# A helical minibinder against a Rieske (2Fe-2S) protein

The target was a Rieske (2Fe-2S) protein from Alphaproteobacteria: MARHVVAAVGEIPPGGRKLVTIRGREIGVFNLDGEFYALVNRCPHQGAALCTGVVVSRLEASLPGEYRLSQPGTMLRCPWHCWEFDIRTGQSWCDPNDIKARTYAVTVEPGEALAKGPFAAETVGVAVEHDYVVLTL

The starting design was an 89-residue minibinder: MKEKLKFTAVTDEDIQKIANDPKYNDDEKVDLGMRYTKMMAIYQFKPFLSKKQINEIQSLQKKVKKKEGESVLDFLKRFREAVQKVINQ

This is the structural model for those sequences.
């Protein structure tokens, strides 16, 4: 597995996403309220560009006549057949064991941790580096 | 020939509750009502539905659109009928 810097944290605002291509694989990177997740941009059903889909709230309806929208912005709807997947886990809501979107580990890391050489010239006045979204695949 | 399956998990009262929910605007009611209806259909019939039928039920949300001048209530009833049809394919 290799680590890939895909964005500075600020490039992907909360509720936003960025599509990246790494080794020929298209991947959507999502910012869910400061937490980052990655899905392969391929719906496991028939290969649609999943990460172009609409982000919606989670629907809970465990009892007849009772419905609740919860966890805003955590579900991704496939644009072709409207299958919904949890962005955090890749699991579908109606067939989670059989149909699952491929996920990748995403971390947020300081630029200092990603750079090889130290840039230690300004001992005090320069301390702020952008945090970066790092995809591992 | 197998007996026709009746979709009973989404009643007219359930649809009316969604259509009249003050928390949501009309576009949100339409989206919610379709998602709820699909969920209840799959919940009621999953042991009897093929994977193809489940996929078609999911796809109905893209295929069935509210018409200009159609109420949310009438649309959600029509959507339920579309789901019923897929269940009995």
């Amino acid at each position: 597995m290799a680590r890939h810097v895909v964005a500075a944290v600020g490039e992907i605002p909360p509720g936003g996403r960025k599509l990246v291509t790494i080794r020929g694989r298209e991947i959507g990177v999502f910012n869910l309220d400061g937490e980052f997740y990655a899905l392969v941009n391929r719906c496991p059903h028939q290969g649609a560009a999943l990460c172009t889909g609409v982000v919606v709230s989670r629907l809970e309806a465990s009892l007849p006549g009772e419905y609740r929208l919860s966890q805003p912005g955590t579900m991704l709807r496939c644009p072709w057949h409207c299958w919904e997947f949890d962005i955090r886990t890749g699991q579908s809501w109606c067939d989670p064991n059989d149909i699952k979107a491929r996920t990748y580990a995403v971390t947020v890391e300081p630029g200092e941790a990603l750079a090889k050489g130290p840039f230690a010239a300004e001992t005090v006045g320069v301390a702020v580096e952008h945090d970066y979204v790092v995809l591992t695949l | 020939m197998k007996e026709k399956l009746k979709f009973t998990a989404v009643t007219d009262e359930d649809i009316q509750k969604i259509a009249n929910d003050p928390k949501y605007n009309d576009d949100e009611k339409v989206d919610l009502g379709m998602r709820y209806t699909k969920m209840m259909a799959i919940y009621q019939f999953k042991p009897f539905l093929s994977k193809k039928q489940i996929n078609e039920i999911q796809s109905l949300q893209k295929k069935v659109k509210k018409k200009e001048g159609e109420s949310v209530l009438d649309f959600l009833k029509r959507f339920r009928e579309a789901v019923q049809k897929v269940i009995n394919q």

The site combined target strand residues, including L59, R77, W83 and E84, with loops carrying A61 to Y67, H45, H81 and W93 to I99. Binder helix 1 lay against target G65 and Y67, helix 2 crossed L59, A61 and W93, and helix 3 met H45 and W83. All structures and binding effects here were computed rather than measured, and may be mistaken. Substitutions always refer to the binder.

## Helices 1 and 2 beside target L59 and Y67

In round 1, the model indicated that D21F+Y36H likely diminished binding greatly. Loop residue D21 had hydrogen-bonded to target Y67, while Y36 in helix 2 had rested on target A61 and Y67 and bonded to the G65 backbone. Phenylalanine cannot make the first bond, and histidine may be too short for the second, but no reliable complex emerged to test either idea.

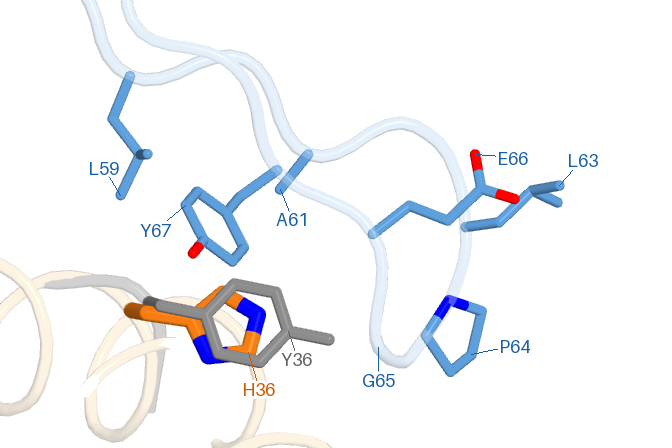
Y36H near target A61, G65 and Y67, with the old side chain gray, the new one orange and target residues blue. Throughout, dashed lines are the polar contacts of just the one model drawn; only those that persist from model to model count as bonds in the text.

Round 2, I18Y+R35Y+I54T, was predicted to be strongly affinity-reducing. I18 had lain against target Y67, and I54 against target W83. R35, in helix 2, had contacted target V56 and L59, bonded to the S57 backbone and formed a salt bridge with E84, despite the like charge of nearby R77. Tyrosine cannot supply that bridge, though the variant could not be docked with confidence.

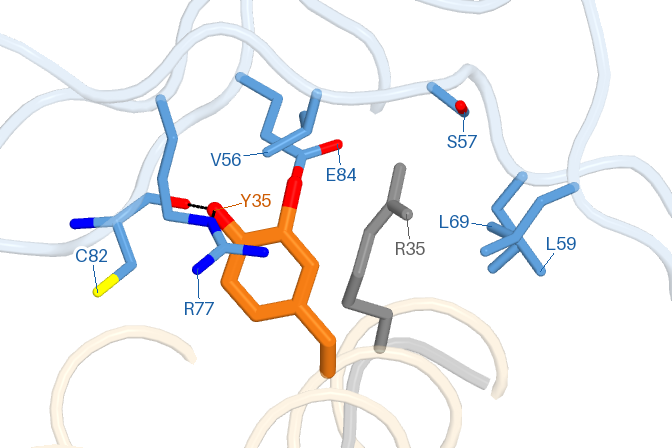
R35Y near target S57, L59 and E84.

With R35Y+I54W in place in round 3, predicted binding was far weaker than for the starting design, again without a dependable structure. Position 54 in helix 3 had now been both shrunk and enlarged with the same result, which cast suspicion on the shared R35Y.

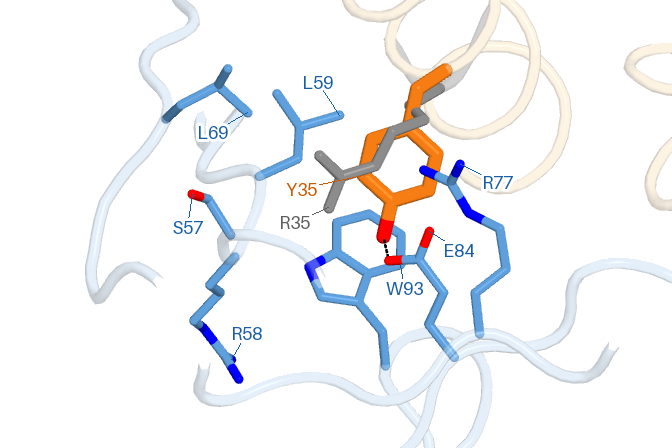
R35Y near target L59, R77 and E84.

In round 4, the model estimated that D14H+Y43K boosted binding. D14 in helix 1 had only grazed target G65, whereas histidine settled against P64 and G65 and bonded to the G65 backbone. In helix 2, Y43 had scarcely reached target S62, whereas lysine bonded to the A61 backbone. These new bonds to the loop plausibly outweighed a lost contact between binder Q58 and target W93. The variant became the current lead.

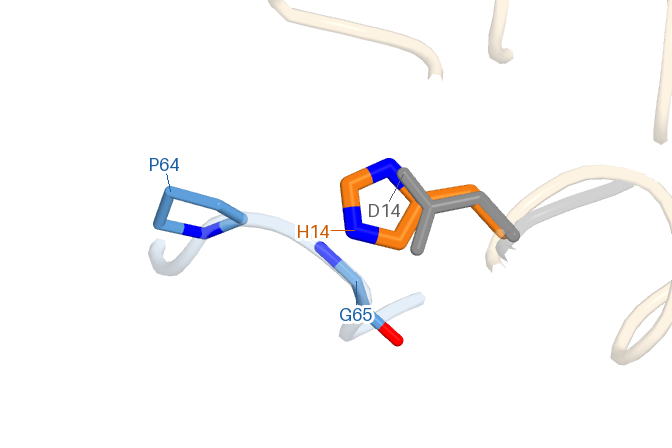
D14H near target P64 and G65.

According to the model, L32H+R35E in round 5 likely diminished binding severely, and its placement on the target was uncertain. L32 in helix 2 had given target Y67 and L69 a nonpolar partner. Histidine made this position more polar, and glutamate at 35 would be expected to repel target E84.

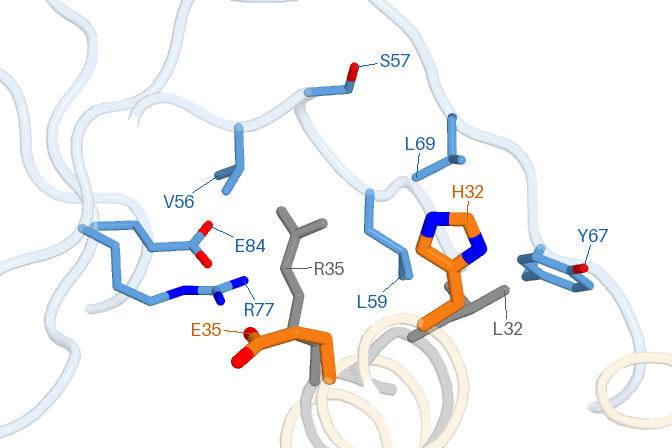
L32H+R35E near target Y67, L69 and E84.

## Helices 2 and 3 around target W83 and W93

The model classed N20E+M39H, in round 6, as affinity-neutral. Position 20 in helix 1 made no lasting contact in either form. In helix 2, H39 kept methionine's contacts with target L59 and W93 but lost A61. Binder K38 gained a bond to the target C82 backbone and K43 reached W93, perhaps compensating. The current lead was retained.

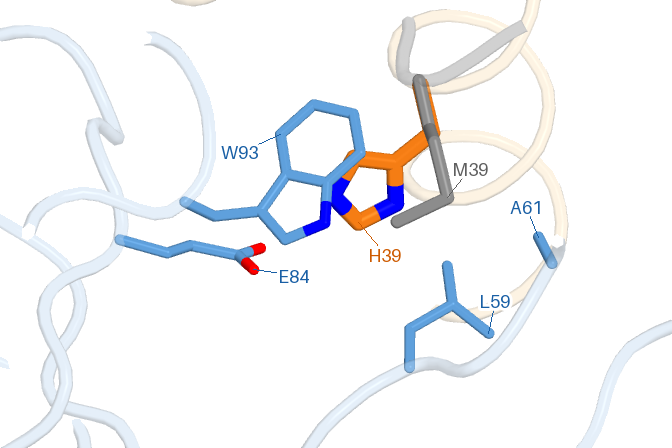
M39H near target L59, A61 and W93.

With D31E+N55R in round 7, modelled binding was weaker than for the current lead. E31 in helix 2 preserved the salt bridge to target R77. In helix 3, R55 still touched target H45 but lacked asparagine's hydrogen bonds to H45 and W83. The long, charged side chain may have fitted poorly, although its effect was not isolated.

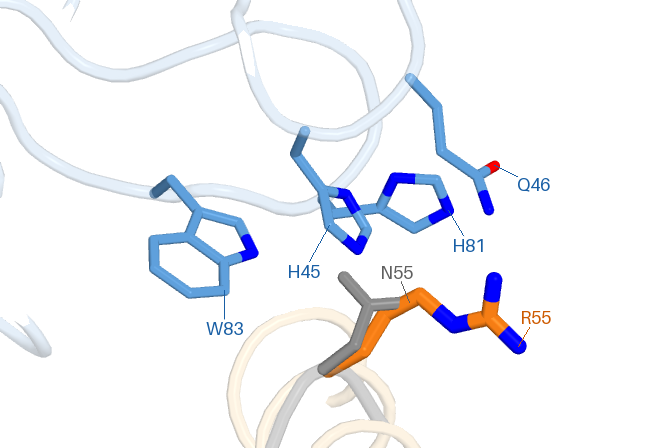
N55R near target H45 and W83.

In round 8, the model estimated that M39Y+K51R did not change binding, so the pair was set aside. Like histidine, Y39 held target L59 and W93 and released A61, suggesting that this hydrophobic patch accepted several sizable side chains. In helix 3, R51 traded a marginal contact with target D98 for packing against I99.

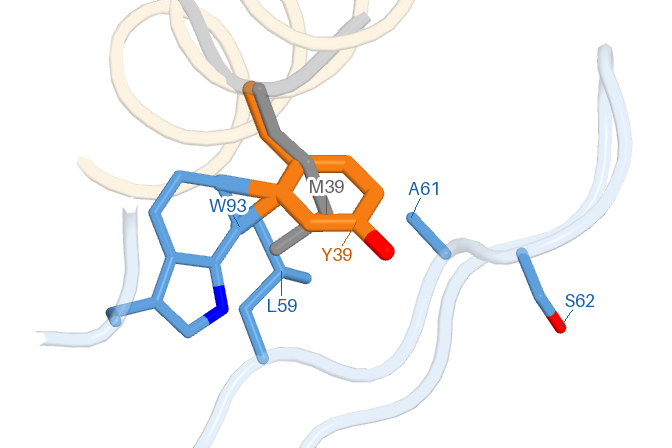
M39Y near target L59, A61 and W93.

## The target strands at L59 and E84

The prediction for round 9 was that R35H+I54V likely diminished binding sharply. V54 still met target W83. H35 touched target L59 and hydrogen-bonded to E84, but lost the salt bridge, the S57 backbone bond and the V56 contact. Binder N55 also lost its bond to target W83. A short, mostly neutral ring appeared a poor replacement for arginine.

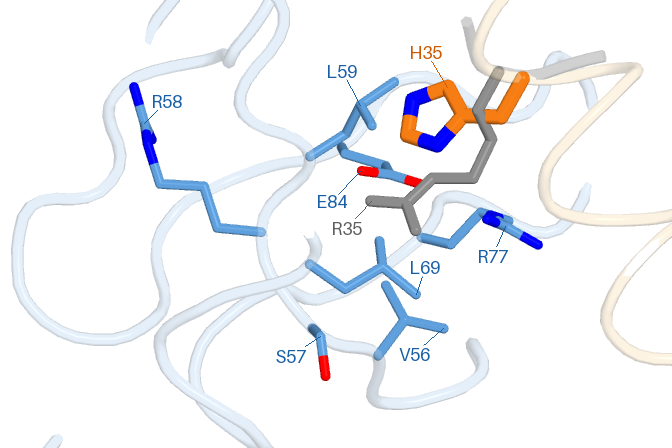
R35H near target S57, L59 and E84.

Round 10, I18F+R35K, was classed by the model as strongly affinity-reducing. F18 in helix 1 remained on target Y67, and K35 kept the S57 bond, L59 contact and E84 salt bridge, losing only V56. Binder L32 and Q61 came away from target Y67 and C82, respectively. These modest changes did not readily explain so large a drop, but retaining the charge had not been enough.

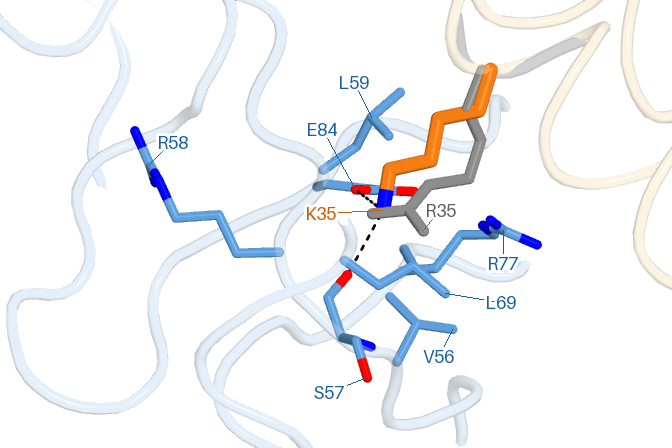
R35K near target S57, L59 and E84.

With K17R+R35N+K62G in round 11, binding was predicted to be weaker than for the current lead. R17 in helix 1 kept its bond to the target G65 backbone but left Y67. N35 touched target L59 and hydrogen-bonded to E84, without a salt bridge or the S57 bond. In helix 3, G62 gave up lysine's bond to the target P79 backbone. The substitutions could not be separated, though the result fitted a preference for arginine at 35.

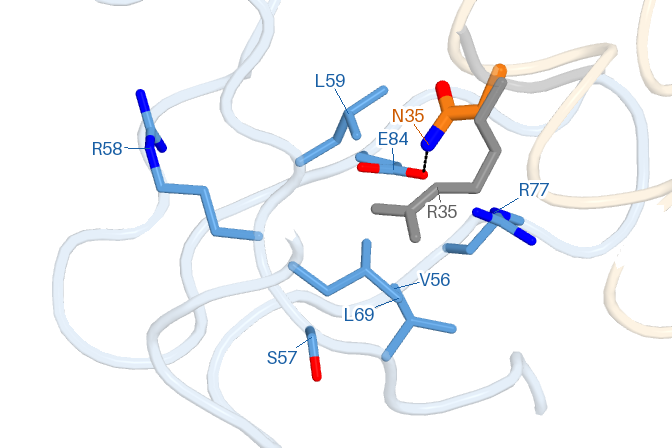
R35N near target S57, L59 and E84.

## Helix 3 and target P79 to W83

In round 12, the model estimated that I18Y+K62F diminished binding. Y18 stayed against target Y67, although binder K17 lost that contact. F62 exchanged the target P79 backbone bond for packing on R77, P79, W80 and C82. The broader contact left the decline unexplained; a ring at either position may have been too bulky.

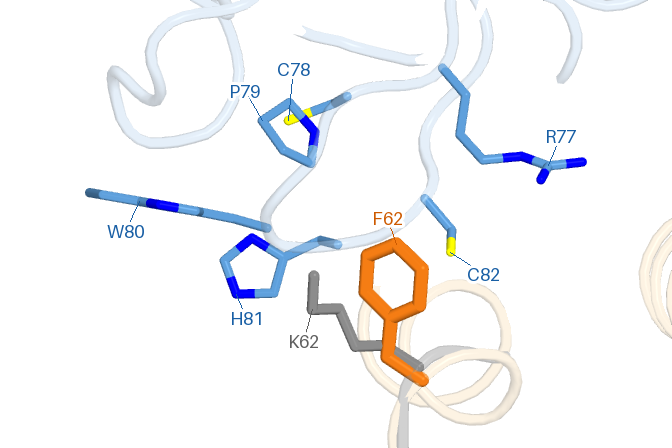
K62F near target R77, P79, W80 and C82.

For round 13, the model suggested that K38I+K43R+Q58Y likely diminished binding. In helix 2, I38 lost lysine's faint contact with target C82 and W93, while R43 bonded to the backbone of target S62 as well as A61. Y58 in helix 3 spread from target W83 onto W93 and C94. The contacts were mostly gains and did not account for the outcome.

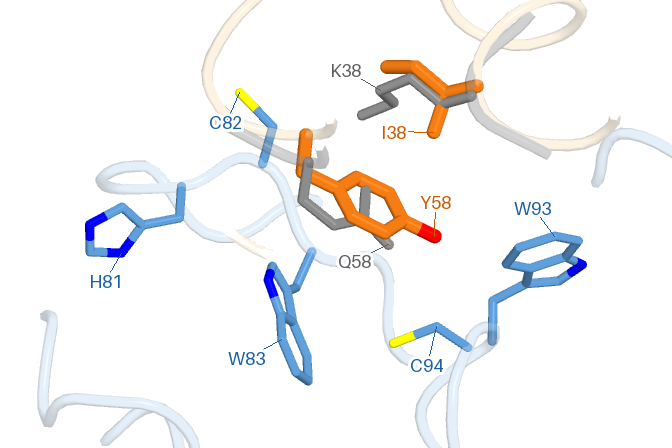
K38I+Q58Y near target C82, W83, W93 and C94.

Round 14, M40R+N55H+K62P, was computed to be strongly affinity-enhancing. M40 in helix 2 had rested on target P64, whereas arginine, a good partner for carbonyl oxygens, bonded to the A61 and S62 backbone as binder K43 released A61. H55 gave up target H45 and the bond to W83, packing against W83 instead. P62 lost the target P79 bond but met H81 and C82, and binder Q58 and S59 gained target C94 and H81, respectively.

Helix 3 may have found a better seat, though no single substitution could be credited. The bonds lost at 55 and 62 were apparently dispensable in this setting, and all three substitutions entered the current lead.

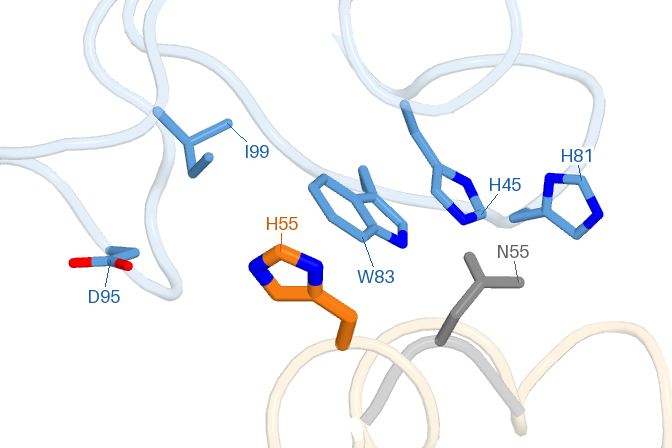
N55H near target H45, H81 and W83.

## The target loops at A61 and D95

With R40Y+K63N in round 15, expected binding was about the same as for the current lead, which was kept. Y40 replaced arginine's two bonds with one to the target L63 backbone and lay across A61, L63 and P64, apparently an even exchange. N63 in helix 3 lost only a slight contact with target H81.

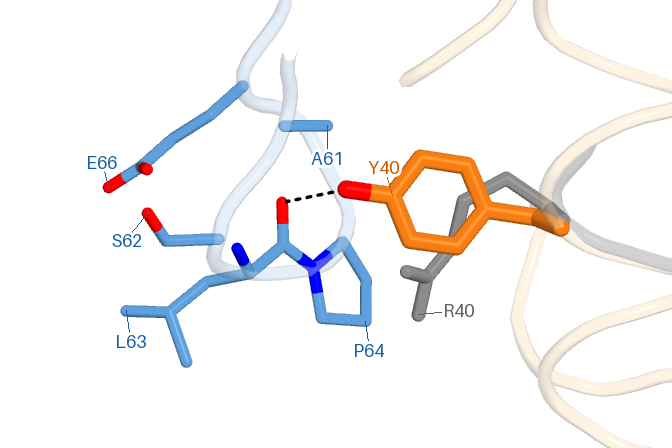
R40Y near target A61, S62, L63 and P64.

In round 16, the model estimated that K43S+H55Y boosted binding. Position 43 remained marginal, brushing target W93 instead of A61 and S62. Y55 kept target W83, extended to C94, D95 and I99, and hydrogen-bonded to D95, while binder K46 bonded to the C94 backbone. The longer, hydroxyl-tipped ring seemed the likelier cause, and both substitutions were carried forward.

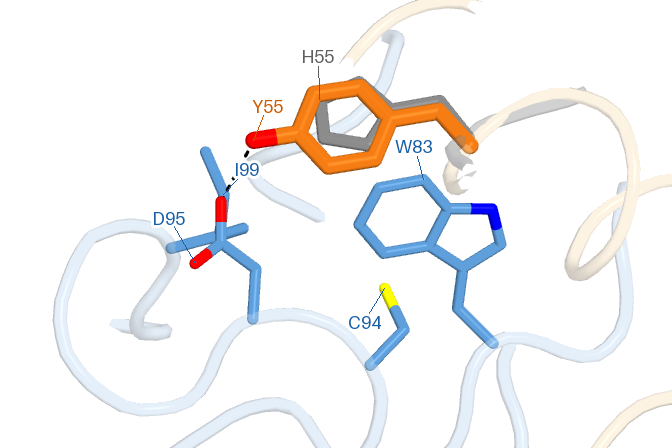
H55Y near target W83, C94, D95 and I99.

By the model's account, K17R+S43Y in round 17 likely had no effect on binding, and it was not adopted. R17 kept the target G65 backbone bond and shifted its packing from Y67 to G65. Y43 reached target W93, but binder K46 lost its bond to C94, so gains and losses may have cancelled.

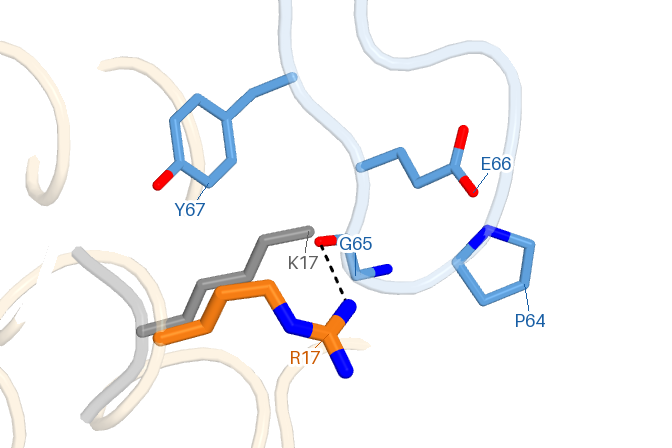
K17R near target G65 and Y67.

Round 18, K17Y+Y36S+K51Y, was predicted to be strongly affinity-reducing. Y17 stayed on target Y67 and bonded to it through the binder backbone, but released G65. The small S36 lost tyrosine's packing on target A61 and Y67 and its G65 bond, and binder H14 also left P64 and G65. Y51 traded salt bridges with target D95 and D98 for contact with W83. Losing all three bonds to G65, along with the charge pairing, plausibly explained the fall.

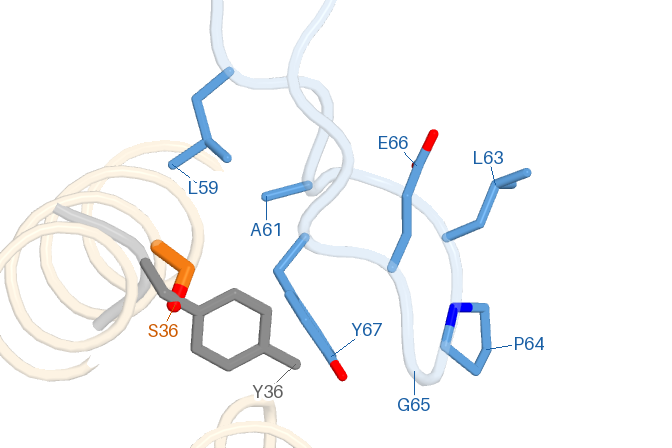
Y36S near target A61, G65 and Y67.

## What the target asks of a binder

The best design, from round 16, carried D14H+M40R+Y43S+N55Y+K62P relative to the start. It had a confidently modelled interface and was predicted to bind far more strongly than the starting design.

Its sequence was: MKEKLKFTAVTDEHIQKIANDPKYNDDEKVDLGMRYTKMRAISQFKPFLSKKQIYEIQSLQPKVKKKEGESVLDFLKRFREAVQKVINQ

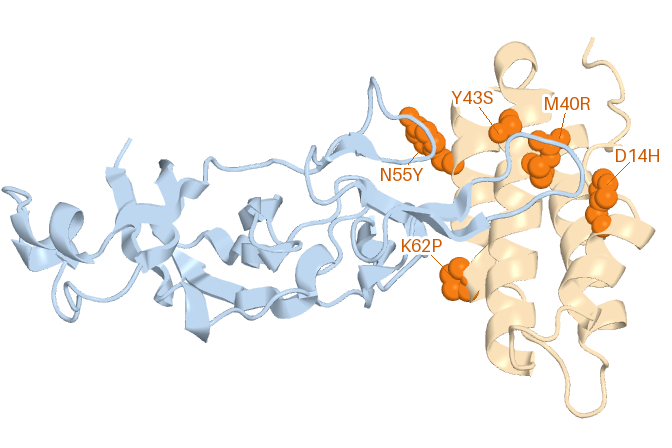
The whole final complex, with the target pale blue, the binder pale orange and side chains differing from the start as orange spheres.

The predictions favored arginine at binder position 35, bridging target S57, L59 and E84, and tyrosine at 36, covering Y67 and bonding to G65. Every variant replacing either fared worse, although always alongside other substitutions. They also favored hydrogen-bond donors facing the target's A61–G65 backbone: histidine at 14, lysine or arginine at 17, and arginine or tyrosine at 40. Aliphatic I18 and L32 flanked target Y67, while a sizable side chain at 39 covered L59 and W93.

In helix 3, the preferred combination was tyrosine at 55 between target W83 and D95, proline at 62 against H81 and C82, and a positive residue at 51 near D95 and D98. Binder positions 20, 43 and 63 appeared permissive. The predictions argued against shortening 36, removing arginine from 35 and placing rings at 18, and against assuming that extra contacts from bulky side chains at 58 or 62 would strengthen binding.